Substitutions in a nanobody against a Paenibacillus JAB domain protein

The target is a JAB domain-containing protein from Paenibacillus: MAETSLNNIQMTIKAYEELLAICARLYPHEACGVLAQSEFSESVDLVLPIQNVHDHPENFFSFHPREWTHTFFGMQKNRQQLAGFFHSHPHSEALPSLSDYDGFVPLTGMTYWIVSLQEADSPSVQPYQMRDGQLKSLPLVLA

The starting nanobody, numbered sequentially along its chain, is: DVQLVESGGGLVQPGGSLRLSCAASESIFRFNDLAWYRQGPGEQRELVAVIFSDGSAIYADSVKGRFTISRDNAKNMVYLLMSNLRPEDTAVYYCNRLFQGPWGQGTQVTVSS

Backbone model:
Amino acid sequence: MAETSLNNIQMTIKAYEELLAICARLYPHEACGVLAQSEFSESVDLVLPIQNVHDHPENFFSFHPREWTHTFFGMQKNRQQLAGFFHSHPHSEALPSLSDYDGFVPLTGMTYWIVSLQEADSPSVQPYQMRDGQLKSLPLVLA
Amino acid sequence: DVQLVESGGGLVQPGGSLRLSCAASESIFRFNDLAWYRQGPGEQRELVAVIFSDGSAIYADSVKGRFTISRDNAKNMVYLLMSNLRPEDTAVYYCNRLFQGPWGQGTQVTVSS
Repeated sequence: MAETSLNNIQMTIKAYEELLAICARLYPHEACGVLAQSEFSESVDLVLPIQNVHDHPENFFSFHPREWTHTFFGMQKNRQQLAGFFHSHPHSEALPSLSDYDGFVPLTGMTYWIVSLQEADSPSVQPYQMRDGQLKSLPLVLA
Repeated sequence: DVQLVESGGGLVQPGGSLRLSCAASESIFRFNDLAWYRQGPGEQRELVAVIFSDGSAIYADSVKGRFTISRDNAKNMVYLLMSNLRPEDTAVYYCNRLFQGPWGQGTQVTVSS
């Protein structure tokens, strides 16, 4: 059970553009990483990519564990709050797959963001929140 | 049913040493990256040290050179050897799989003269 049920989630325009740029640069591999909030920010404003080390990176993702650990220590040192996880779907919609459920870490209060690059001219970003074992979509508000 | 039992905490003078122990089931420790965390009074829980399944370790800057994490896979134990302890190290210490819950009761470490 999530400790806080969100009505929406806010992301800065700069972070949104950076997220899309990172995901596009890594095409046709699934990009992945974490999203964070700077100290005192009410919006997700940090995009922290982590190397995808899955054997089949065009269709799956797995975080590089040492890079993830270093990223987490960096957030801790800089008083940045982990807000969520992201990965891209180079060839499919921004909808969770069965393998996405296997890959998600069920942390309380986390959001899970899927970026679809299926339509190159119209990429989409869809955040989700885990509620009762199911990913439920959240409206994204750019600020 | 997850069982995590931290032990080895206590009261120690600045500059002293303690060795914390953590026992859990094989299913928790086998093939997992393991970590120690701590939570000081009124503070959020922070990651202190990680030991990866291959035996390598990464530490928070605040404890590098003073703390050593180790694991004994045959006994399903993880340890944190703390030396040159400072008052800032006062906290409840918890072990777990890296970035996982739920949490055990922890073990209290108090560094005070």

All structures and binding effects here are computed, not measured, and may be mistaken.

The first variant combines I58E in CDR2 with F99I in CDR3 and gives a predicted gain in affinity. Ile58 lies against the target's Arg66, Thr69, His70 and Phe73, whereas Glu58 forms a salt bridge with Arg66 and a hydrogen bond to His70, polar partners that suit a carboxylate. Ile99 stays on the target's Trp68 but exchanges Phe72 for Phe63. The binder's Leu98 also engages target Pro65 and Trp68, while its Val50 leaves Thr69. Neither substitution can be credited alone, and both enter the working design.

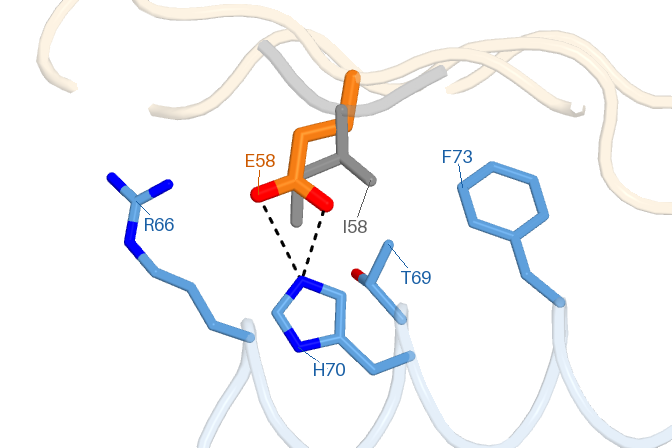
I58E beside target Arg66, Thr69, His70 and Phe73, with the old side chain in gray, the new one in orange and target residues in blue. Throughout, dashed lines are the polar contacts of just the one model drawn; only those that persist from model to model count as bonds in the text.

With Y59V in CDR2 and G101P in CDR3, predicted affinity is essentially unchanged. Residue 59 only grazes the target's Phe73 as either tyrosine or valine, and neither glycine nor proline at 101 finds a lasting partner. Such marginal involvement probably explains the tolerance. The working design stays as it is.

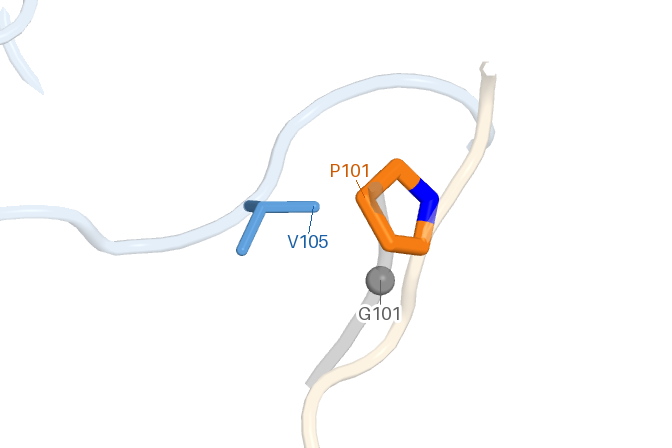
G101P, shown with Val105 of the target.

The CDR2 substitution F52N causes a large predicted loss. Phe52 rests against Pro65, Arg66 and Thr69 on a target helix, and with asparagine in its place the nanobody cannot be positioned reliably. A small amide presumably cannot replace the broad face of the ring, so Phe52 stays.

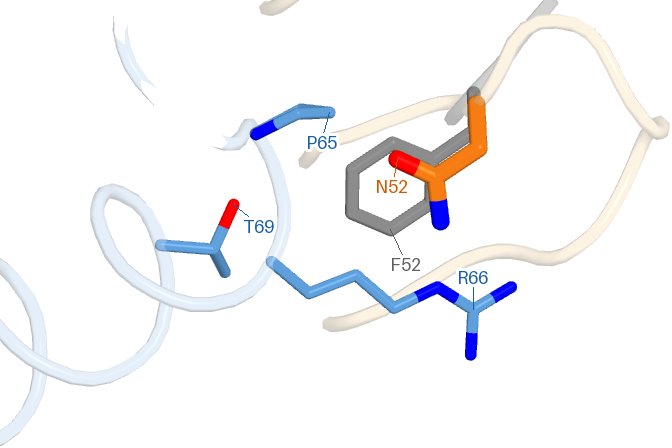
F52N, with target residues Pro65, Arg66 and Thr69.

G101R makes the modelled interaction stronger. Where glycine has no side chain to offer, arginine reaches Pro106 in a target loop. The binder's Tyr37 also meets target Phe72, although its Leu98 loses a backbone hydrogen bond to Trp68 and its Gln100 leaves Leu107. No salt bridge appears, suggesting that reach matters more than charge. Arg101 joins the working design.

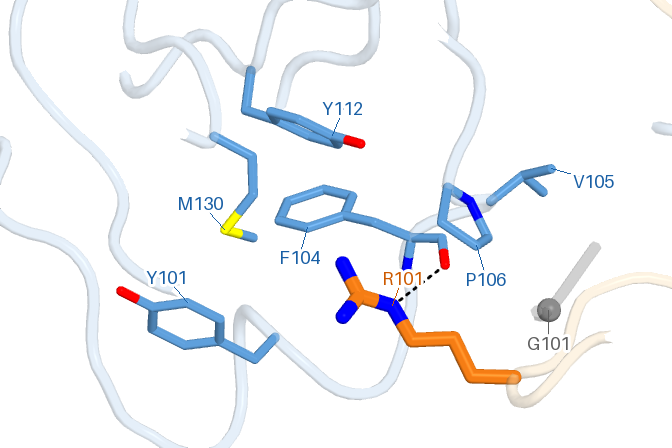
G101R near the target's Tyr101, Phe104, Val105 and Pro106.

F52D is expected to reduce affinity sharply. An aspartate might seem a natural partner for the target's Arg66, but it hardly reaches that residue and gives up the ring's contacts with Pro65 and Thr69. The binder's Asp54, Ser56 and Glu58 all lose their polar bonds to Arg66 as well. Phe52, which is retained, may therefore help hold the arginine where these neighbors can reach it.

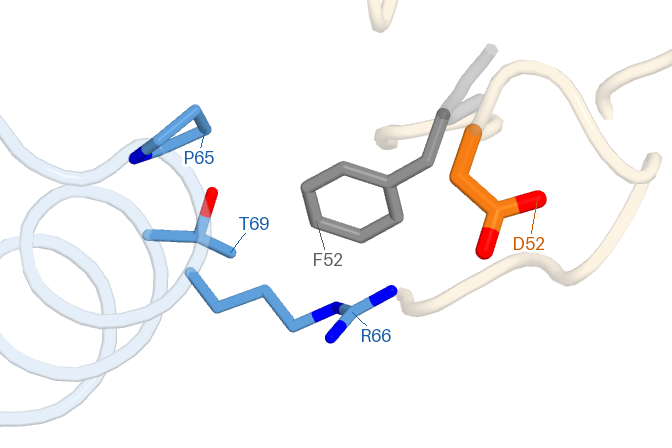
F52D alongside Pro65, Arg66 and Thr69 of the target.

Making the substitution R101K leaves the modelled interaction about as strong as before. Lysine gives up the contact with target Pro106 and only brushes the target's Tyr101 and Phe104. The contacts do not explain why this costs so little. The working design keeps Arg101.

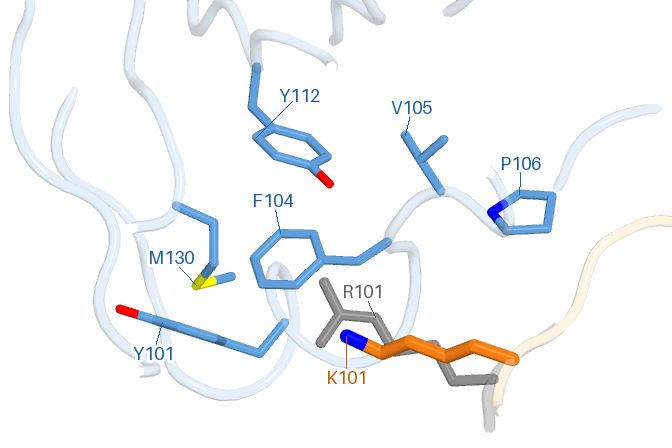
R101K, with target Tyr101, Phe104, Val105 and Pro106.

Pairing E58N with I99L brings a large predicted loss. Asn58 settles against the target's Phe73 but lacks the glutamate's salt bridge to Arg66 and hydrogen bond to His70. Leu99 keeps target Trp68 and loses Phe63, and the binder's Tyr37 separates from Phe72. The missing polar bonds are a plausible cause, though either substitution could contribute. Neither is kept.

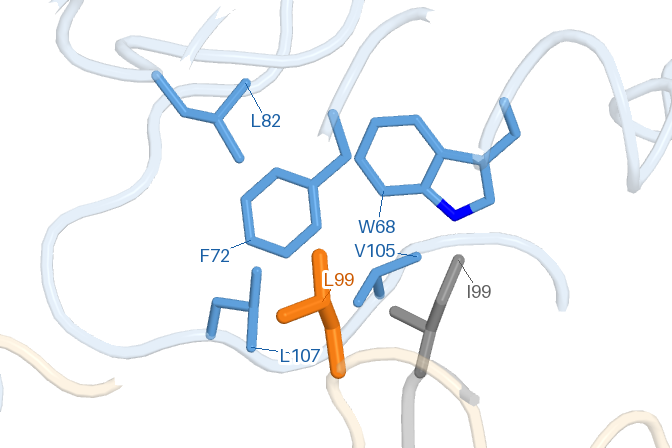
I99L among target Trp68, Phe72, Leu82, Val105 and Leu107, with the old binder superimposed on the new pose.

When D54N and Y59R are made together in CDR2, the modelled interaction gets weaker. Asn54 has nearly the shape of aspartate but no charge, and the salt bridge to target Arg66 dwindles to a faint contact. Arg59, like tyrosine, merely skims target Phe73, and the binder's Gln44 loses its hydrogen bond to the backbone of Leu82. The lost charge pairing is the likeliest explanation, although it is not tested alone. The variant is set aside.

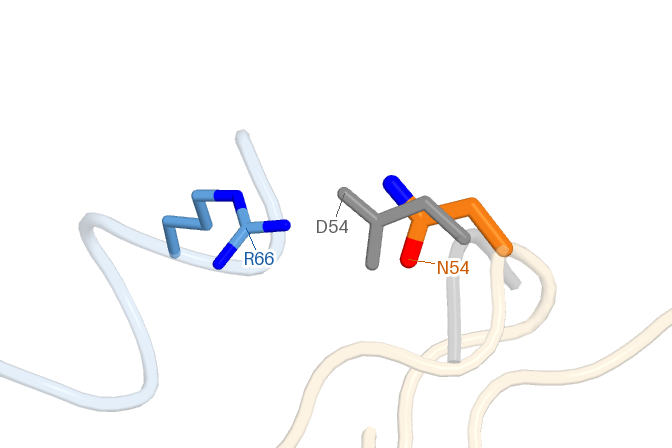
D54N next to the target's Arg66.

F52I produces a large predicted loss and is dropped. No dependable model of the complex emerges, so there are no new contacts to read. Isoleucine is nonpolar, which suggests that hydrophobicity alone is not enough to cover the target's Pro65, Arg66 and Thr69.

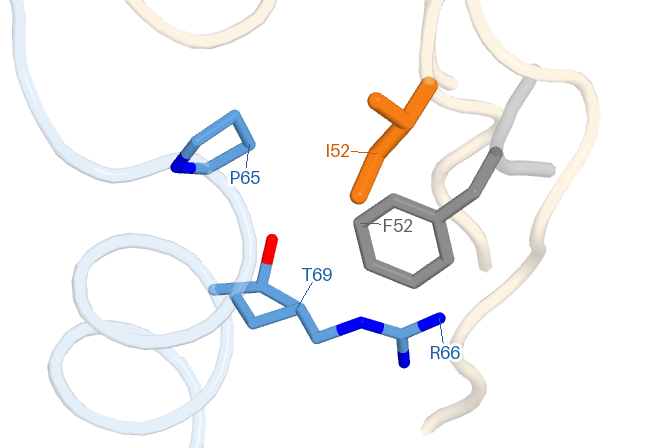
F52I, shown with target Pro65, Arg66 and Thr69.

The next variant, F52L, is expected to reduce affinity greatly. Leucine branches farther from the backbone than isoleucine and is a closer mimic of phenylalanine, yet the nanobody's placement is again uncertain. This patch of helix appears to need a flat aromatic surface, and Phe52 remains.

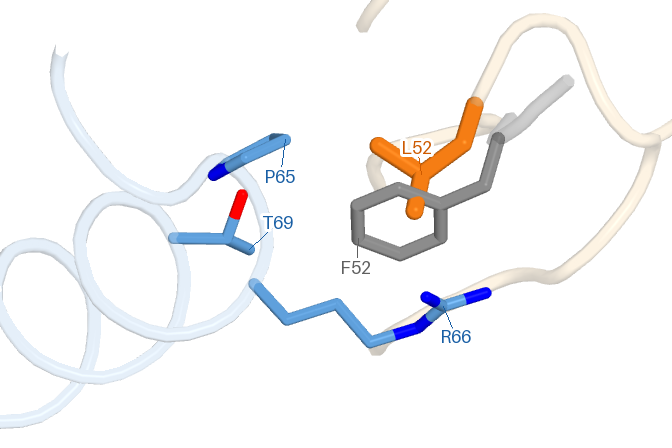
F52L beside the target's Pro65, Arg66 and Thr69.

The CDR3 substitutions I99Y and R101L together yield a predicted gain. Ile99 touches the target's Phe63 and Trp68, whereas Tyr99 lies among Trp68, Phe72, Leu82, Phe85, Val105, Leu107 and Met110. Leu101 keeps the arginine's contact with target Pro106 and extends along the loop to Phe104 and Val105. In addition, the binder's Asp33 meets Pro65, and its Leu98 recovers the backbone hydrogen bond to Trp68.

Both new side chains face nonpolar surroundings, so fuller hydrophobic packing is a reasonable explanation, though their shares cannot be separated. Both pass into the working design.

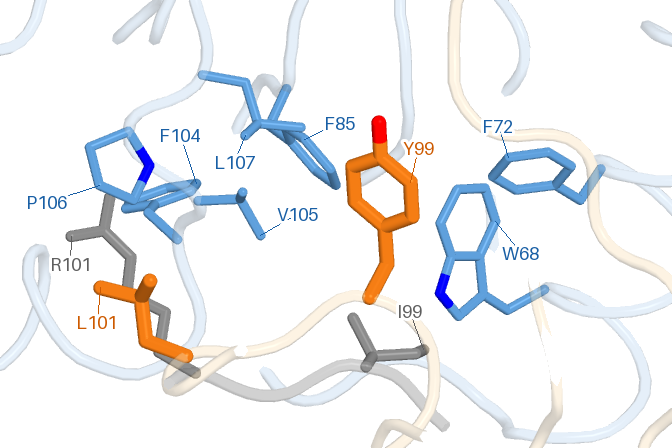
I99Y and R101L with target Trp68, Phe72, Phe85 and Phe104 through Leu107, the old binder overlaid on the new pose.

D33V in CDR1, combined with Q100N in CDR3, makes the modelled interaction much weaker. The local contacts do not account for this: Val33 still meets target Pro65, and Asn100 rests on Val105, which glutamine only brushes. The visible losses are in the framework, where the binder's Gln44 and Glu46 part from the target's Leu82 and Gln76, respectively, perhaps because the nanobody sits differently. Neither substitution is adopted.

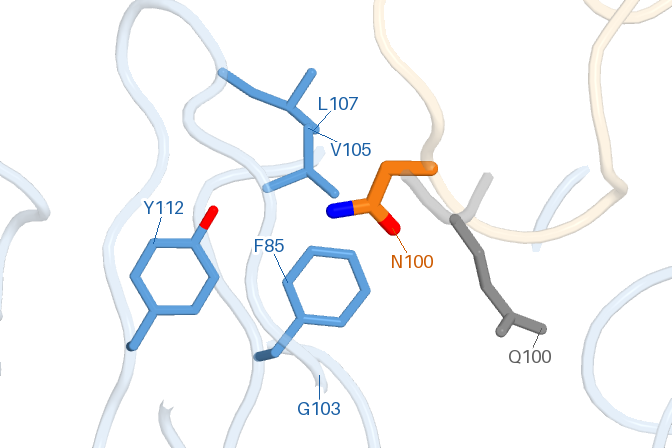
Q100N near target Phe85, Gly103, Val105, Leu107 and Tyr112.

V50T in CDR2 gives a predicted loss. In the current working design Val50 is back against the target's Thr69, but threonine, similar in shape with a hydroxyl replacing a methyl group, scarcely makes contact. The binder's Leu98 also loses its hydrogen bond to Trp68, and its Trp103 leaves Val105. The position seems to prefer a nonpolar surface, and valine stays.

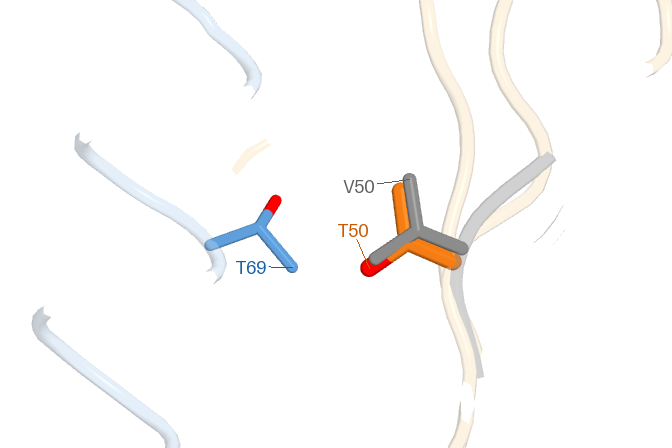
V50T beside Thr69 of the target.

F52W with Y59W has no appreciable effect on predicted affinity. Trp52 covers the target's Pro65, Arg66 and Thr69 as phenylalanine does, while Trp59 remains at the fringe of Phe73. Some other contacts lapse, including the hydrogen bond from the binder's Ser56 to Arg66. The result supports the inference that position 52 needs an aromatic ring, but the working design is unchanged.

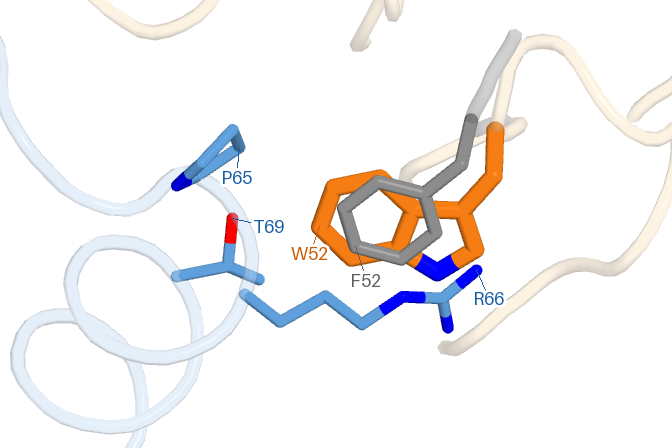
F52W with the target's Pro65, Arg66 and Thr69.

Introducing Y99M and Q100L leads to a large predicted loss. Met99 retains target Trp68, Phe72, Leu82 and Phe85 and adds Phe104, but no longer reaches Val105, Leu107 or Met110. Leu100 also meets Phe104, while the binder's Gln44 loses its packing against Leu82. A slender, flexible methionine may fill this region less well than tyrosine, although replacing Gln100 could also be costly. The pair is discarded.

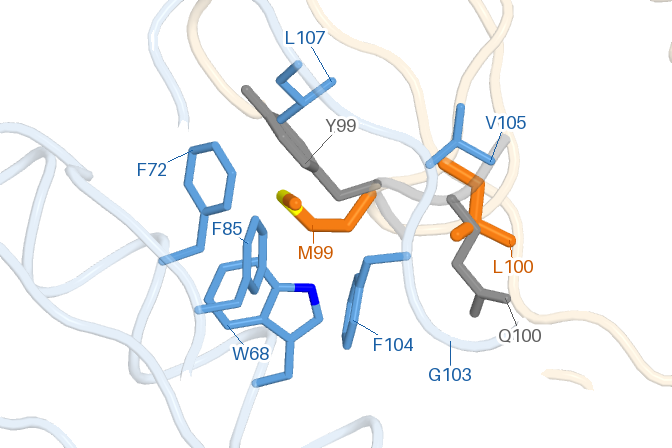
Y99M and Q100L among target Trp68, Phe72, Phe85, Phe104, Val105 and Leu107.

The variant carrying V50I and E58K is expected to reduce affinity severely. Its binding geometry is too uncertain to interpret, so any explanation rests on the old contacts. Lysine would put a positive charge where Glu58 pairs with the target's Arg66, and isoleucine might crowd Thr69. Neither is carried forward.

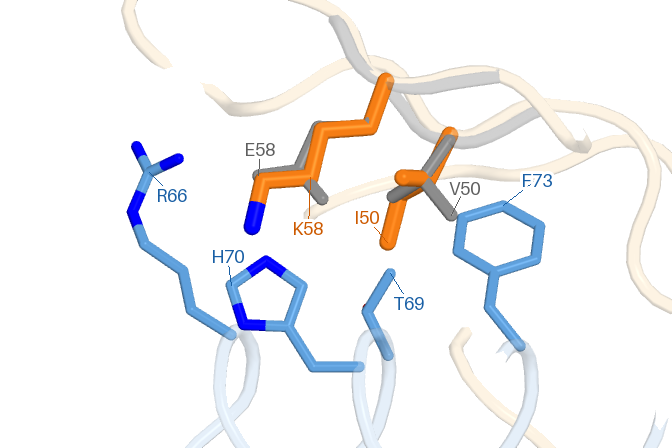
E58K and V50I with target Arg66, Thr69, His70 and Phe73, the variant superimposed on the earlier design's pose.

With V50T and E58N together, the modelled interaction gets far weaker. Thr50 again has little contact with target Thr69, and Asn58 trades the bonds to Arg66 and His70 for glancing contacts with Thr69 and Phe73. The binder's Tyr99 also loses Phe72 and Leu82. Because V50T alone costs less in the same background, removing Glu58 probably adds a penalty of its own. The working design is retained.

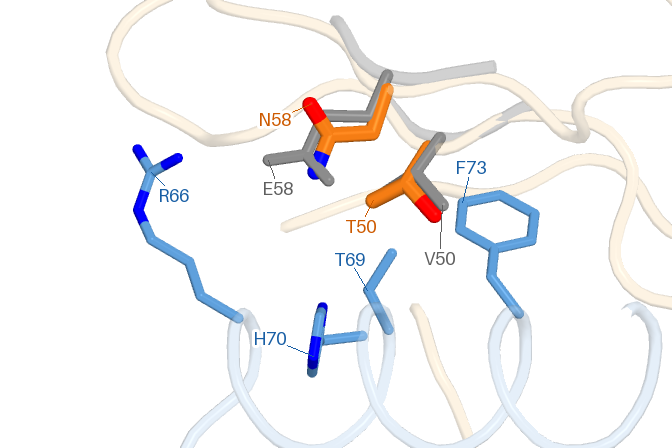
E58N and V50T beside target Arg66, Thr69, His70 and Phe73.

The best design overall carries I58E, F99Y and G101L relative to the starting nanobody, with a large predicted gain in affinity and a confidently modelled interface. Its sequence is: DVQLVESGGGLVQPGGSLRLSCAASESIFRFNDLAWYRQGPGEQRELVAVIFSDGSAEYADSVKGRFTISRDNAKNMVYLLMSNLRPEDTAVYYCNRLYQLPWGQGTQVTVSS

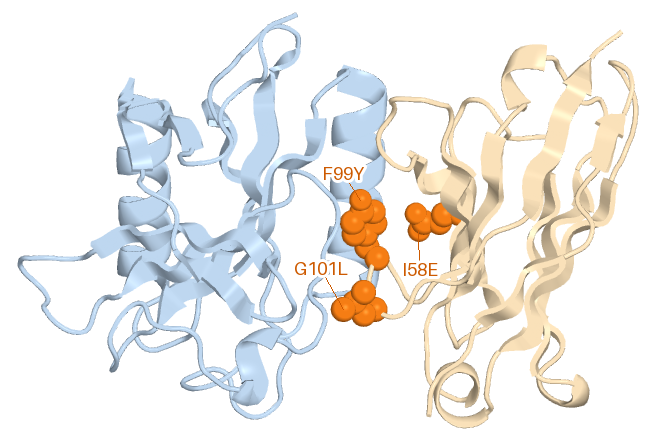
The whole final complex, with the target in pale blue, the binder in pale orange and the side chains that differ from the start as orange spheres.

Against this target, the predictions favor a binder that surrounds Arg66 with both aromatic and polar groups. In CDR2, that means phenylalanine at 52, with tryptophan apparently tolerated, acidic side chains at 54 and 58, and a hydrogen bond from Ser56. Glu58 also engages the target's His70, while nonpolar Val50 covers Thr69. In CDR3, the favored combination is tyrosine at 99, filling the hydrophobic region around target Trp68, Phe72 and Phe85, and leucine at 101, lying along the target loop from Phe104 to Pro106.

The framework completes the modelled interface. The binder's Tyr37, Leu47 and Ala60 cover target Phe72 and Phe73, its Gln44 and Glu46 meet Leu82 and Gln76, and its Asp61 pairs with Lys77. Binder position 59 appears to contribute little. The predictions disfavor a nonaromatic residue at 52 and threonine at 50. On the less direct evidence of paired substitutions, they also argue against removing the negative charge at 54 or 58, and against disturbing Asp33, Tyr99 or Gln100.